Student: Tryptophan stands out at this site, recurring in both strands and loops of the target, an MmcQ/YjbR family DNA-binding protein from Propionibacteriales.

The target sequence is MSDSAPSTTELIMDLLARVRRICHSLPEVTERGDDTIAFSVHGRGFAVFWPDWFSDPRPSVWCKAPPGVQEELIEADPERFFRPAWHSRFGWIGVRLEPPPAPDDWSELTAMLETAYRLVAPKKLTRQPPPRE

The starting minibinder, 76 residues long, is SMEEAERLLRELRRAQGSNQFAALVEALVEVMGIDEETRDHLYEIRDRYAETDSEEERRELASEALQILYLYLYGN

The two are predicted to dock like this:
Amino acid sequence: MSDSAPSTTELIMDLLARVRRICHSLPEVTERGDDTIAFSVHGRGFAVFWPDWFSDPRPSVWCKAPPGVQEELIEADPERFFRPAWHSRFGWIGVRLEPPPAPDDWSELTAMLETAYRLVAPKKLTRQPPPRE
Amino acid sequence: SMEEAERLLRELRRAQGSNQFAALVEALVEVMGIDEETRDHLYEIRDRYAETDSEEERRELASEALQILYLYLYGN
């Protein structure tokens, strides 16, 4: 039985690639950064990928959320969802990506990222129905 | 500018010692035009960073400052 597992670097690279795919499937998304990657639409940030933060060695995604949604998610699953300190006044929620999300959790994160995008994107971009393929 | 703020944030992530940490926090507050309430909180972090003997507490304070600054830059 094999004992090999992906390295921490390989895990983080896979997680980032999946987050990038989701974010860049949305219209006119750009990214900035190198280790920490911020995703924006027309200069308005909606998500940030944290590969490994100083006091929390687990990768996470922060994204914009309506205030009531933050509280509901954290109450339902405080091991996966967290409120950045001080940051509740900015309307962001943190999503831990360790352990790696199951397929249903990726579907949930995809919906969260789409919602974050819609909160900041220009209205003309949010009126387009998502393509069905 | 956003590019200068990003450069200073990268330097803050690598900061060694309380003098460098304080200088970078102060520079970021000025470059980003941070509001008085957020600035005062960042300055409390700066001061606690200089006062503590705990490397673990310094890492946590740096993490909090960086989280505030990155979200200020990209959020709202």

How do they meet?

Tutor: Every structure and binding effect here is computed, not measured. The binder's fourth helix lies across the target's aromatic residues, while its first and third helices reach the target's R32 and R89, respectively. Mutations always refer to the binder, and each variant is made from, and compared with, the running best.

Student: What does L66→D do?

Tutor: It is predicted to bind worse. Leucine rests against the target's F54, and aspartate touches both F54 and W53. Contact persists, but a charge beside these rings probably pays for shedding water with little in return.

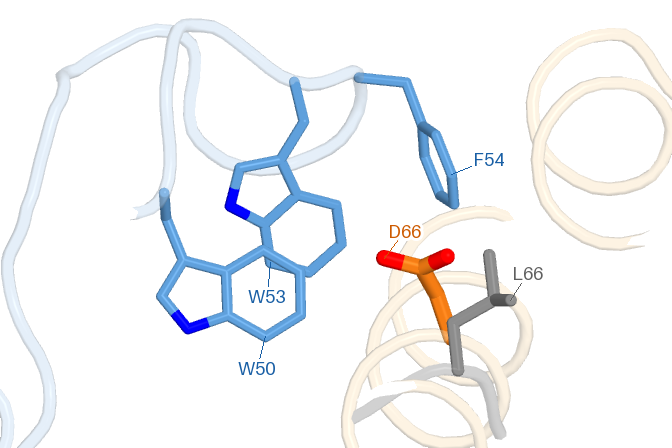
L66→D near the target's W50, W53 and F54, with the old side chain gray, the new one orange and target residues blue. The close-ups each come from a single predicted structure, whose polar contacts are dashed; the text follows the consensus of the predictions, so the two can differ.

Student: And S54→D?

Tutor: Predicted affinity is essentially unchanged. Neither residue at this loop position makes lasting contact with the target. The starting design remains the running best.

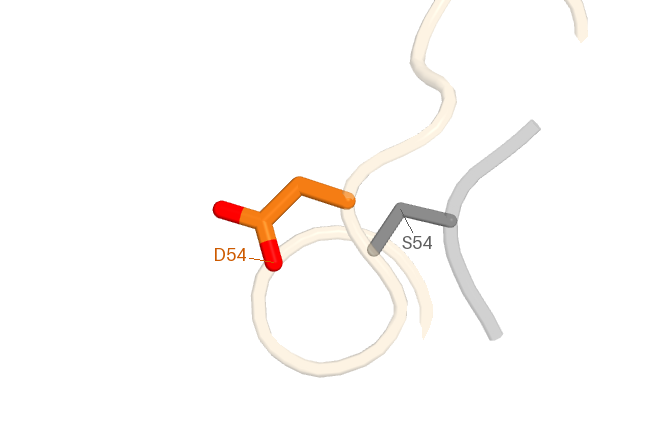
S54→D, with no target residue near enough to draw.

Student: What about H41→N with L71→K?

Tutor: Predicted affinity falls sharply, and no reliable binding arrangement emerges. Histidine lies against the target's W86, and leucine nestles among its W62, F90 and W92. Burying lysine there could be costly, though the two mutations cannot be separated.

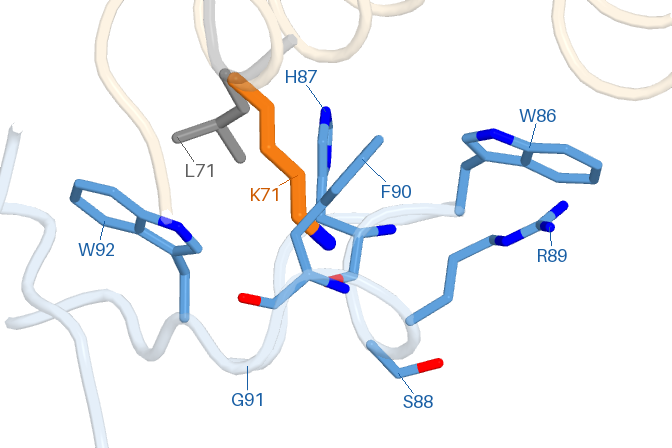
L71→K, overlaid on the earlier design's pose, near the target's W86, F90 and W92.

Student: How does G75→A fare?

Tutor: It is predicted to bind about as well. Glycine grazes the target's W92 and alanine's methyl group settles against it, with no clear benefit, so glycine stays.

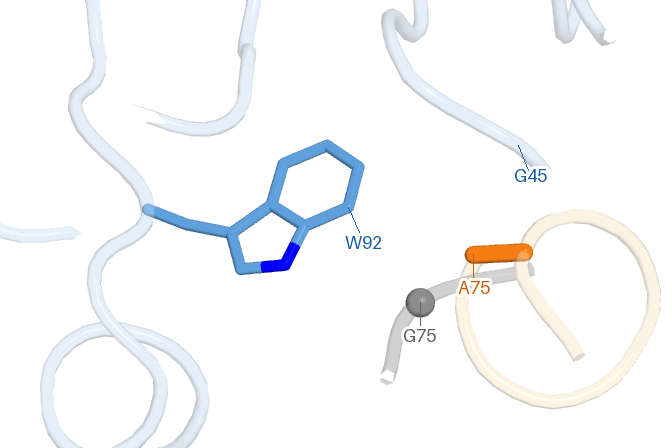
G75→A beside the target's G45 and W92.

Student: And Y74→I?

Tutor: Predicted affinity falls. Isoleucine keeps tyrosine's contact with the target's A38, but the backbone hydrogen bond to its G45 disappears. A side chain branching so near the backbone may suit this helix end poorly.

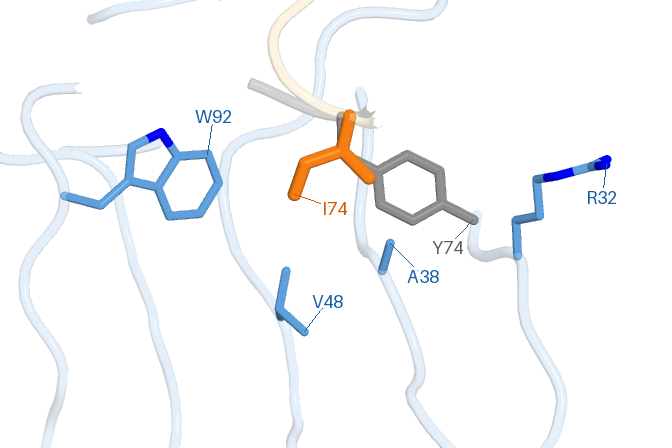
Y74→I near the target's R32, A38, V48 and W92.

Student: What happens with E3→D and Y70→V?

Tutor: This variant is predicted to bind better and becomes the running best. On the first helix, glutamate only brushes the target's R32, whereas aspartate forms a salt bridge with it. Tyrosine touches the target's T36 and W50, while the smaller valine meets W50 and W62. Either charge pairing or a closer nonpolar fit could account for the gain.

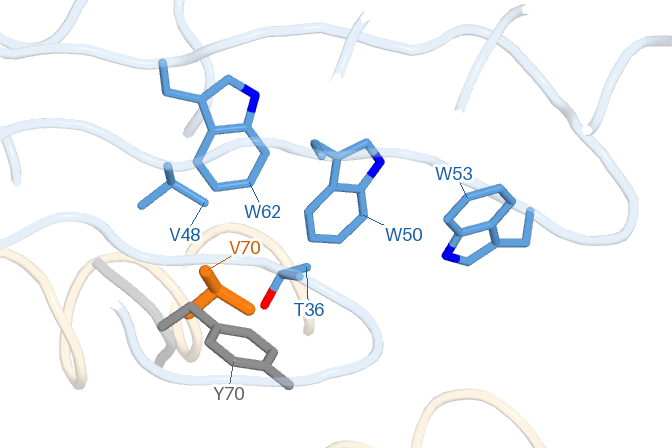
Y70→V among the target's T36, V48, W50, W53 and W62.

Student: Then M2→I, T38→I and A62→Q?

Tutor: Predicted affinity rises, and all three carry forward. Isoleucine takes over methionine's contact with the target's R32. On the third helix, threonine skims the target's W86, but isoleucine leans on its R89, whose hydrocarbon stem can suit a nonpolar neighbor. Glutamine just grazes the target's F54, where alanine has no steady contact in the preceding design. The binder's D35 also pairs with the target's R89, and its Q67 hydrogen-bonds to the target's A85 backbone. No single mutation can be credited.

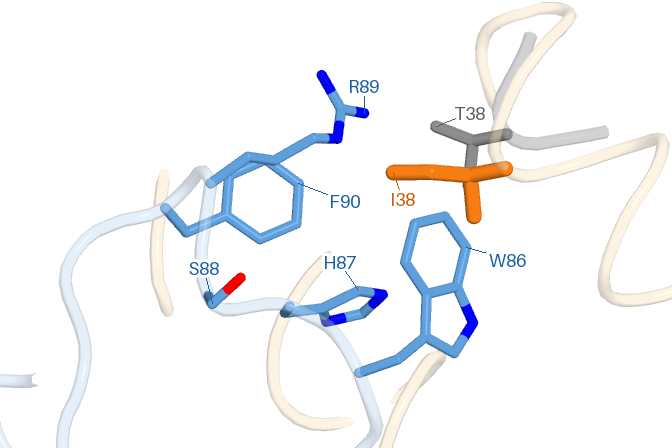
T38→I beside the target's W86, H87, R89 and F90.

Student: How about I2→Q, E37→W and G75→V?

Tutor: That combination is predicted to bind much worse. Glutamine still touches the target's R32, and valine adds contact with its W92. Tryptophan lies against the target's H87 and R89 but gives up glutamate's salt bridge to R89, and the binder's Q67 loses contacts too. The added bulk may disturb the fit.

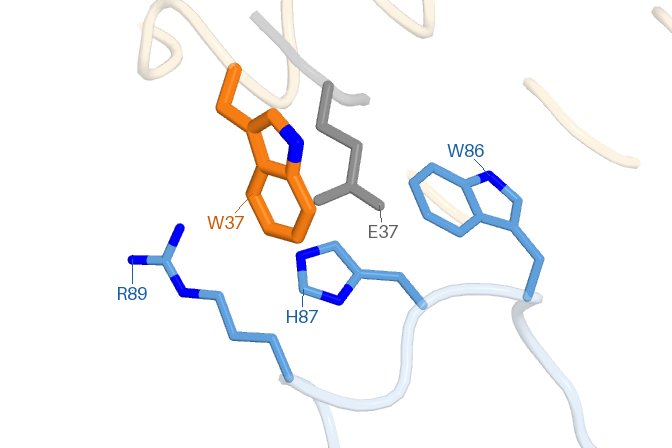
E37→W near the target's W86, H87 and R89.

Student: And L66→V with L71→N?

Tutor: Predicted affinity drops steeply. Valine keeps leucine's contact with the target's W50 but loses F54. Asparagine stays among the target's W62, F90 and W92, loses P84, and hydrogen-bonds to W92 and the A85 backbone. Those bonds plausibly fail to repay the lost nonpolar burial.

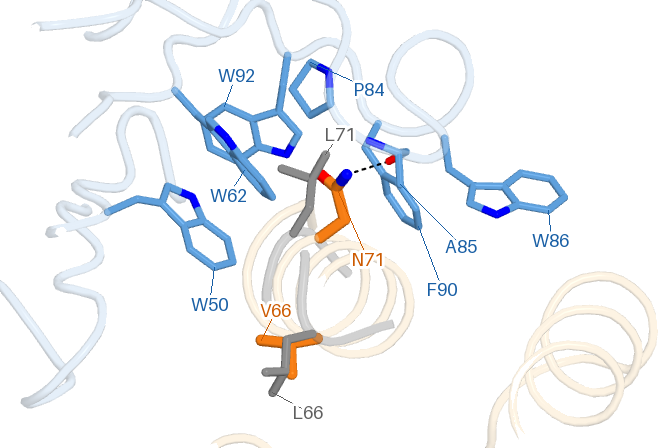
L71→N and L66→V near the target's W50, W62, A85, F90 and W92.

Student: What of I2→M, Q67→N and Y74→S?

Tutor: The variant is predicted to bind far worse. Methionine keeps the contact with the target's R32. The shorter asparagine retains the target's W62 but loses W50 and A85, hydrogen-bonding to the P84 backbone instead. Serine gives up the target's A38 while regaining the G45 backbone bond, which the running best lacks. Shortening two side chains may leave the interface underfilled.

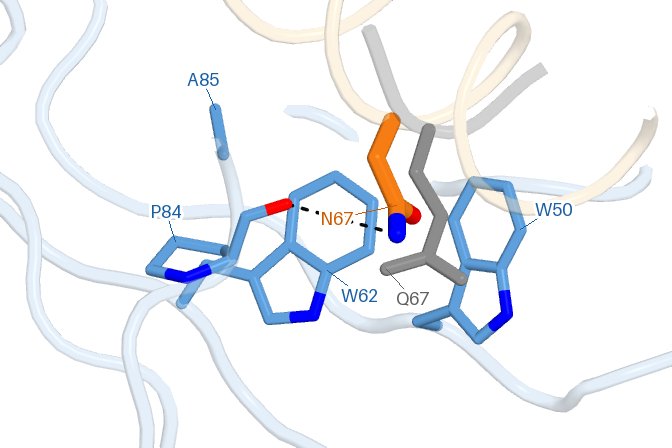
Q67→N among the target's W50, W62, P84 and A85.

Student: And S63→D with Y74→M?

Tutor: There is a large fall in predicted affinity. Serine touches the target's F54, and aspartate adds W53 plus hydrogen bonds to F54 and S55. Methionine extends beyond the target's A38 to G45, V48 and W92. These richer contacts do not explain the loss, though placing a charge against rings may contribute.

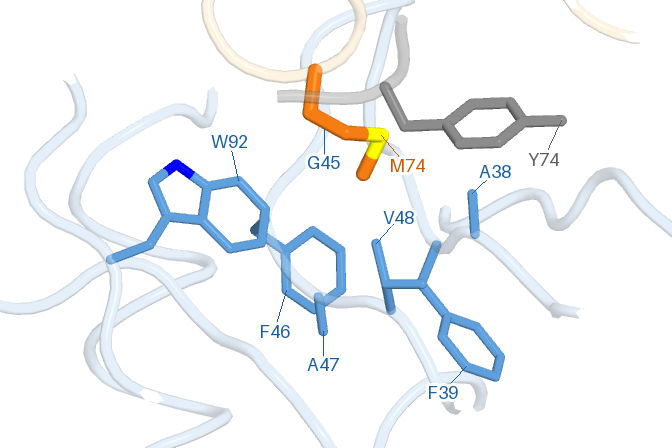
Y74→M near the target's A38, G45, V48 and W92.

Student: What do L66→Y, L71→Y and Y72→F do?

Tutor: Together they are predicted to bind worse. Y66 adds the target's T36 to leucine's contacts. Y71 leaves the target's W62, P84 and W92 for W86 and H87, keeping F90, while F72 moves from the target's F90 to W86. The binder shifts, and its D35 and E37 both lose their salt bridges to the target's R89. The new rings may be too large for the earlier fit.

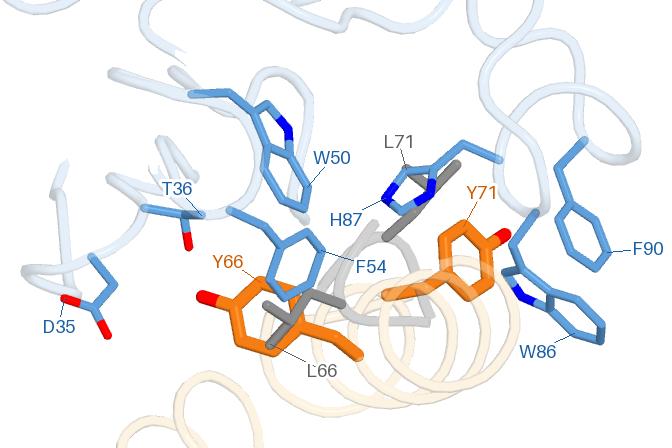
L71→Y and L66→Y near the target's T36, W50, F54, W86, H87 and F90.

Student: And I68→V alone?

Tutor: Predicted affinity rises, making this the running best. Valine keeps isoleucine's contact with the target's A85 and releases H87. The binder's E64 now meets the target's A85 and hydrogen-bonds to its W86 backbone. Removing one carbon may let the fourth helix settle against that loop.

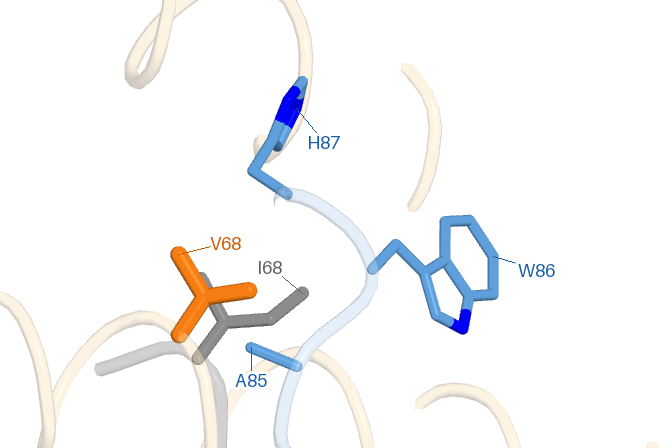
I68→V beside the target's A85, W86 and H87.

Student: How do I38→V, Q67→H and Y74→K fare?

Tutor: The result is predicted to bind much worse, with no dependable placement on the target. At stake are isoleucine's contacts with the target's H87 and R89, glutamine's fit against W50, W62 and A85, and tyrosine's contact with A38. Which matters most is unresolved.

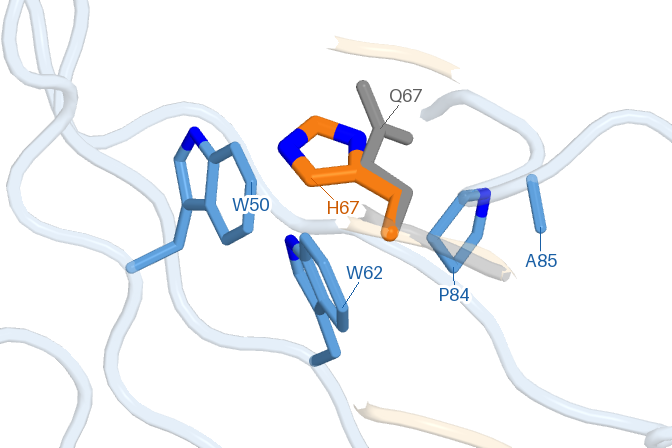
Q67→H, overlaid on the earlier design's pose, near the target's W50, W62, P84 and A85.

Student: What about D3→G with Y74→M?

Tutor: Predicted affinity falls a long way. Glycine forfeits aspartate's salt bridge to the target's R32 and may loosen the first helix. Methionine again spreads from the target's A38 to G45, V48 and W92, while the binder's E64 loses its A85 contact and W86 backbone bond. Both variants containing M74 fare poorly, but neither isolates it.

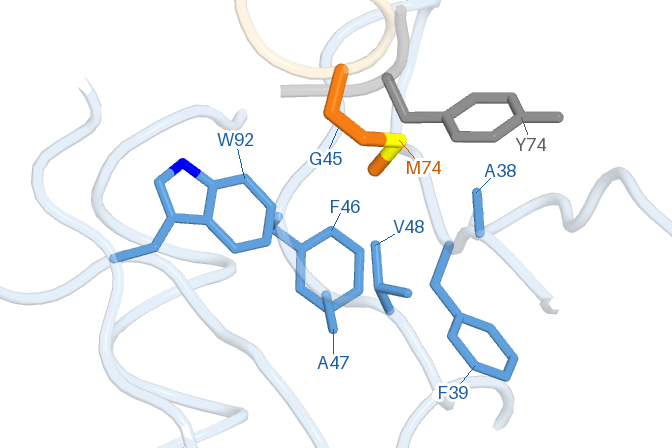
Y74→M beside the target's A38, G45, V48 and W92.

Student: And D3→M with D35→S?

Tutor: This pair is predicted to bind worse. Methionine merely brushes the target's R32, and serine, in a binder loop, no longer holds its R89. Two salt bridges vanish, along with contacts from the binder's E64, suggesting that acids suit both positions.

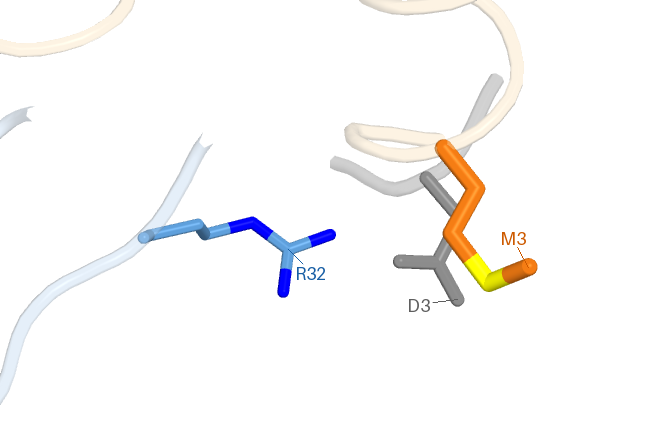
D3→M beside the target's R32.

Student: Which design comes out best?

Tutor: The one completed by I68→V, which also carries M2→I, E3→D, T38→I, A62→Q and Y70→V. It is predicted to bind far better than the start, with a confidently modelled interface.

Its sequence is SIDEAERLLRELRRAQGSNQFAALVEALVEVMGIDEEIRDHLYEIRDRYAETDSEEERRELQSEALQVLVLYLYGN

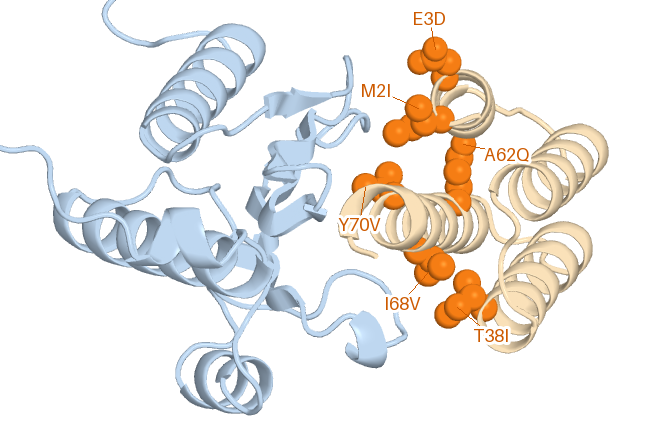
The final complex, with the target pale blue, the binder pale orange and side chains that differ from the start as orange spheres.

Student: So what does this target want from a binder?

Tutor: The predictions favor a fourth helix of well-fitted, mostly nonpolar side chains: L66 on the target's W50, V70 by its V48 and W62, and L71 among its W62, P84, F90 and W92. Compact V68 suits the target's A85, with the binder's Q67 and E64 hydrogen-bonding to that loop's backbone. No replacement tried improves on the binder's Y74 against the target's A38.

Around this core, they favor complementary charges: the binder's D3 and E6 with the target's R32, its D35 with the target's R89, and its R10 and R13 with the target's D34 and D35. The binder's I38 adds nonpolar contact at the target's H87 and R89.

They disfavor a charge at binder position 66 and, less certainly because the mutations come in groups, polar or bulky replacements for L71, substitutions for Q67 and removal of the acids facing arginines. Extra contacts alone are a poor guide to predicted affinity.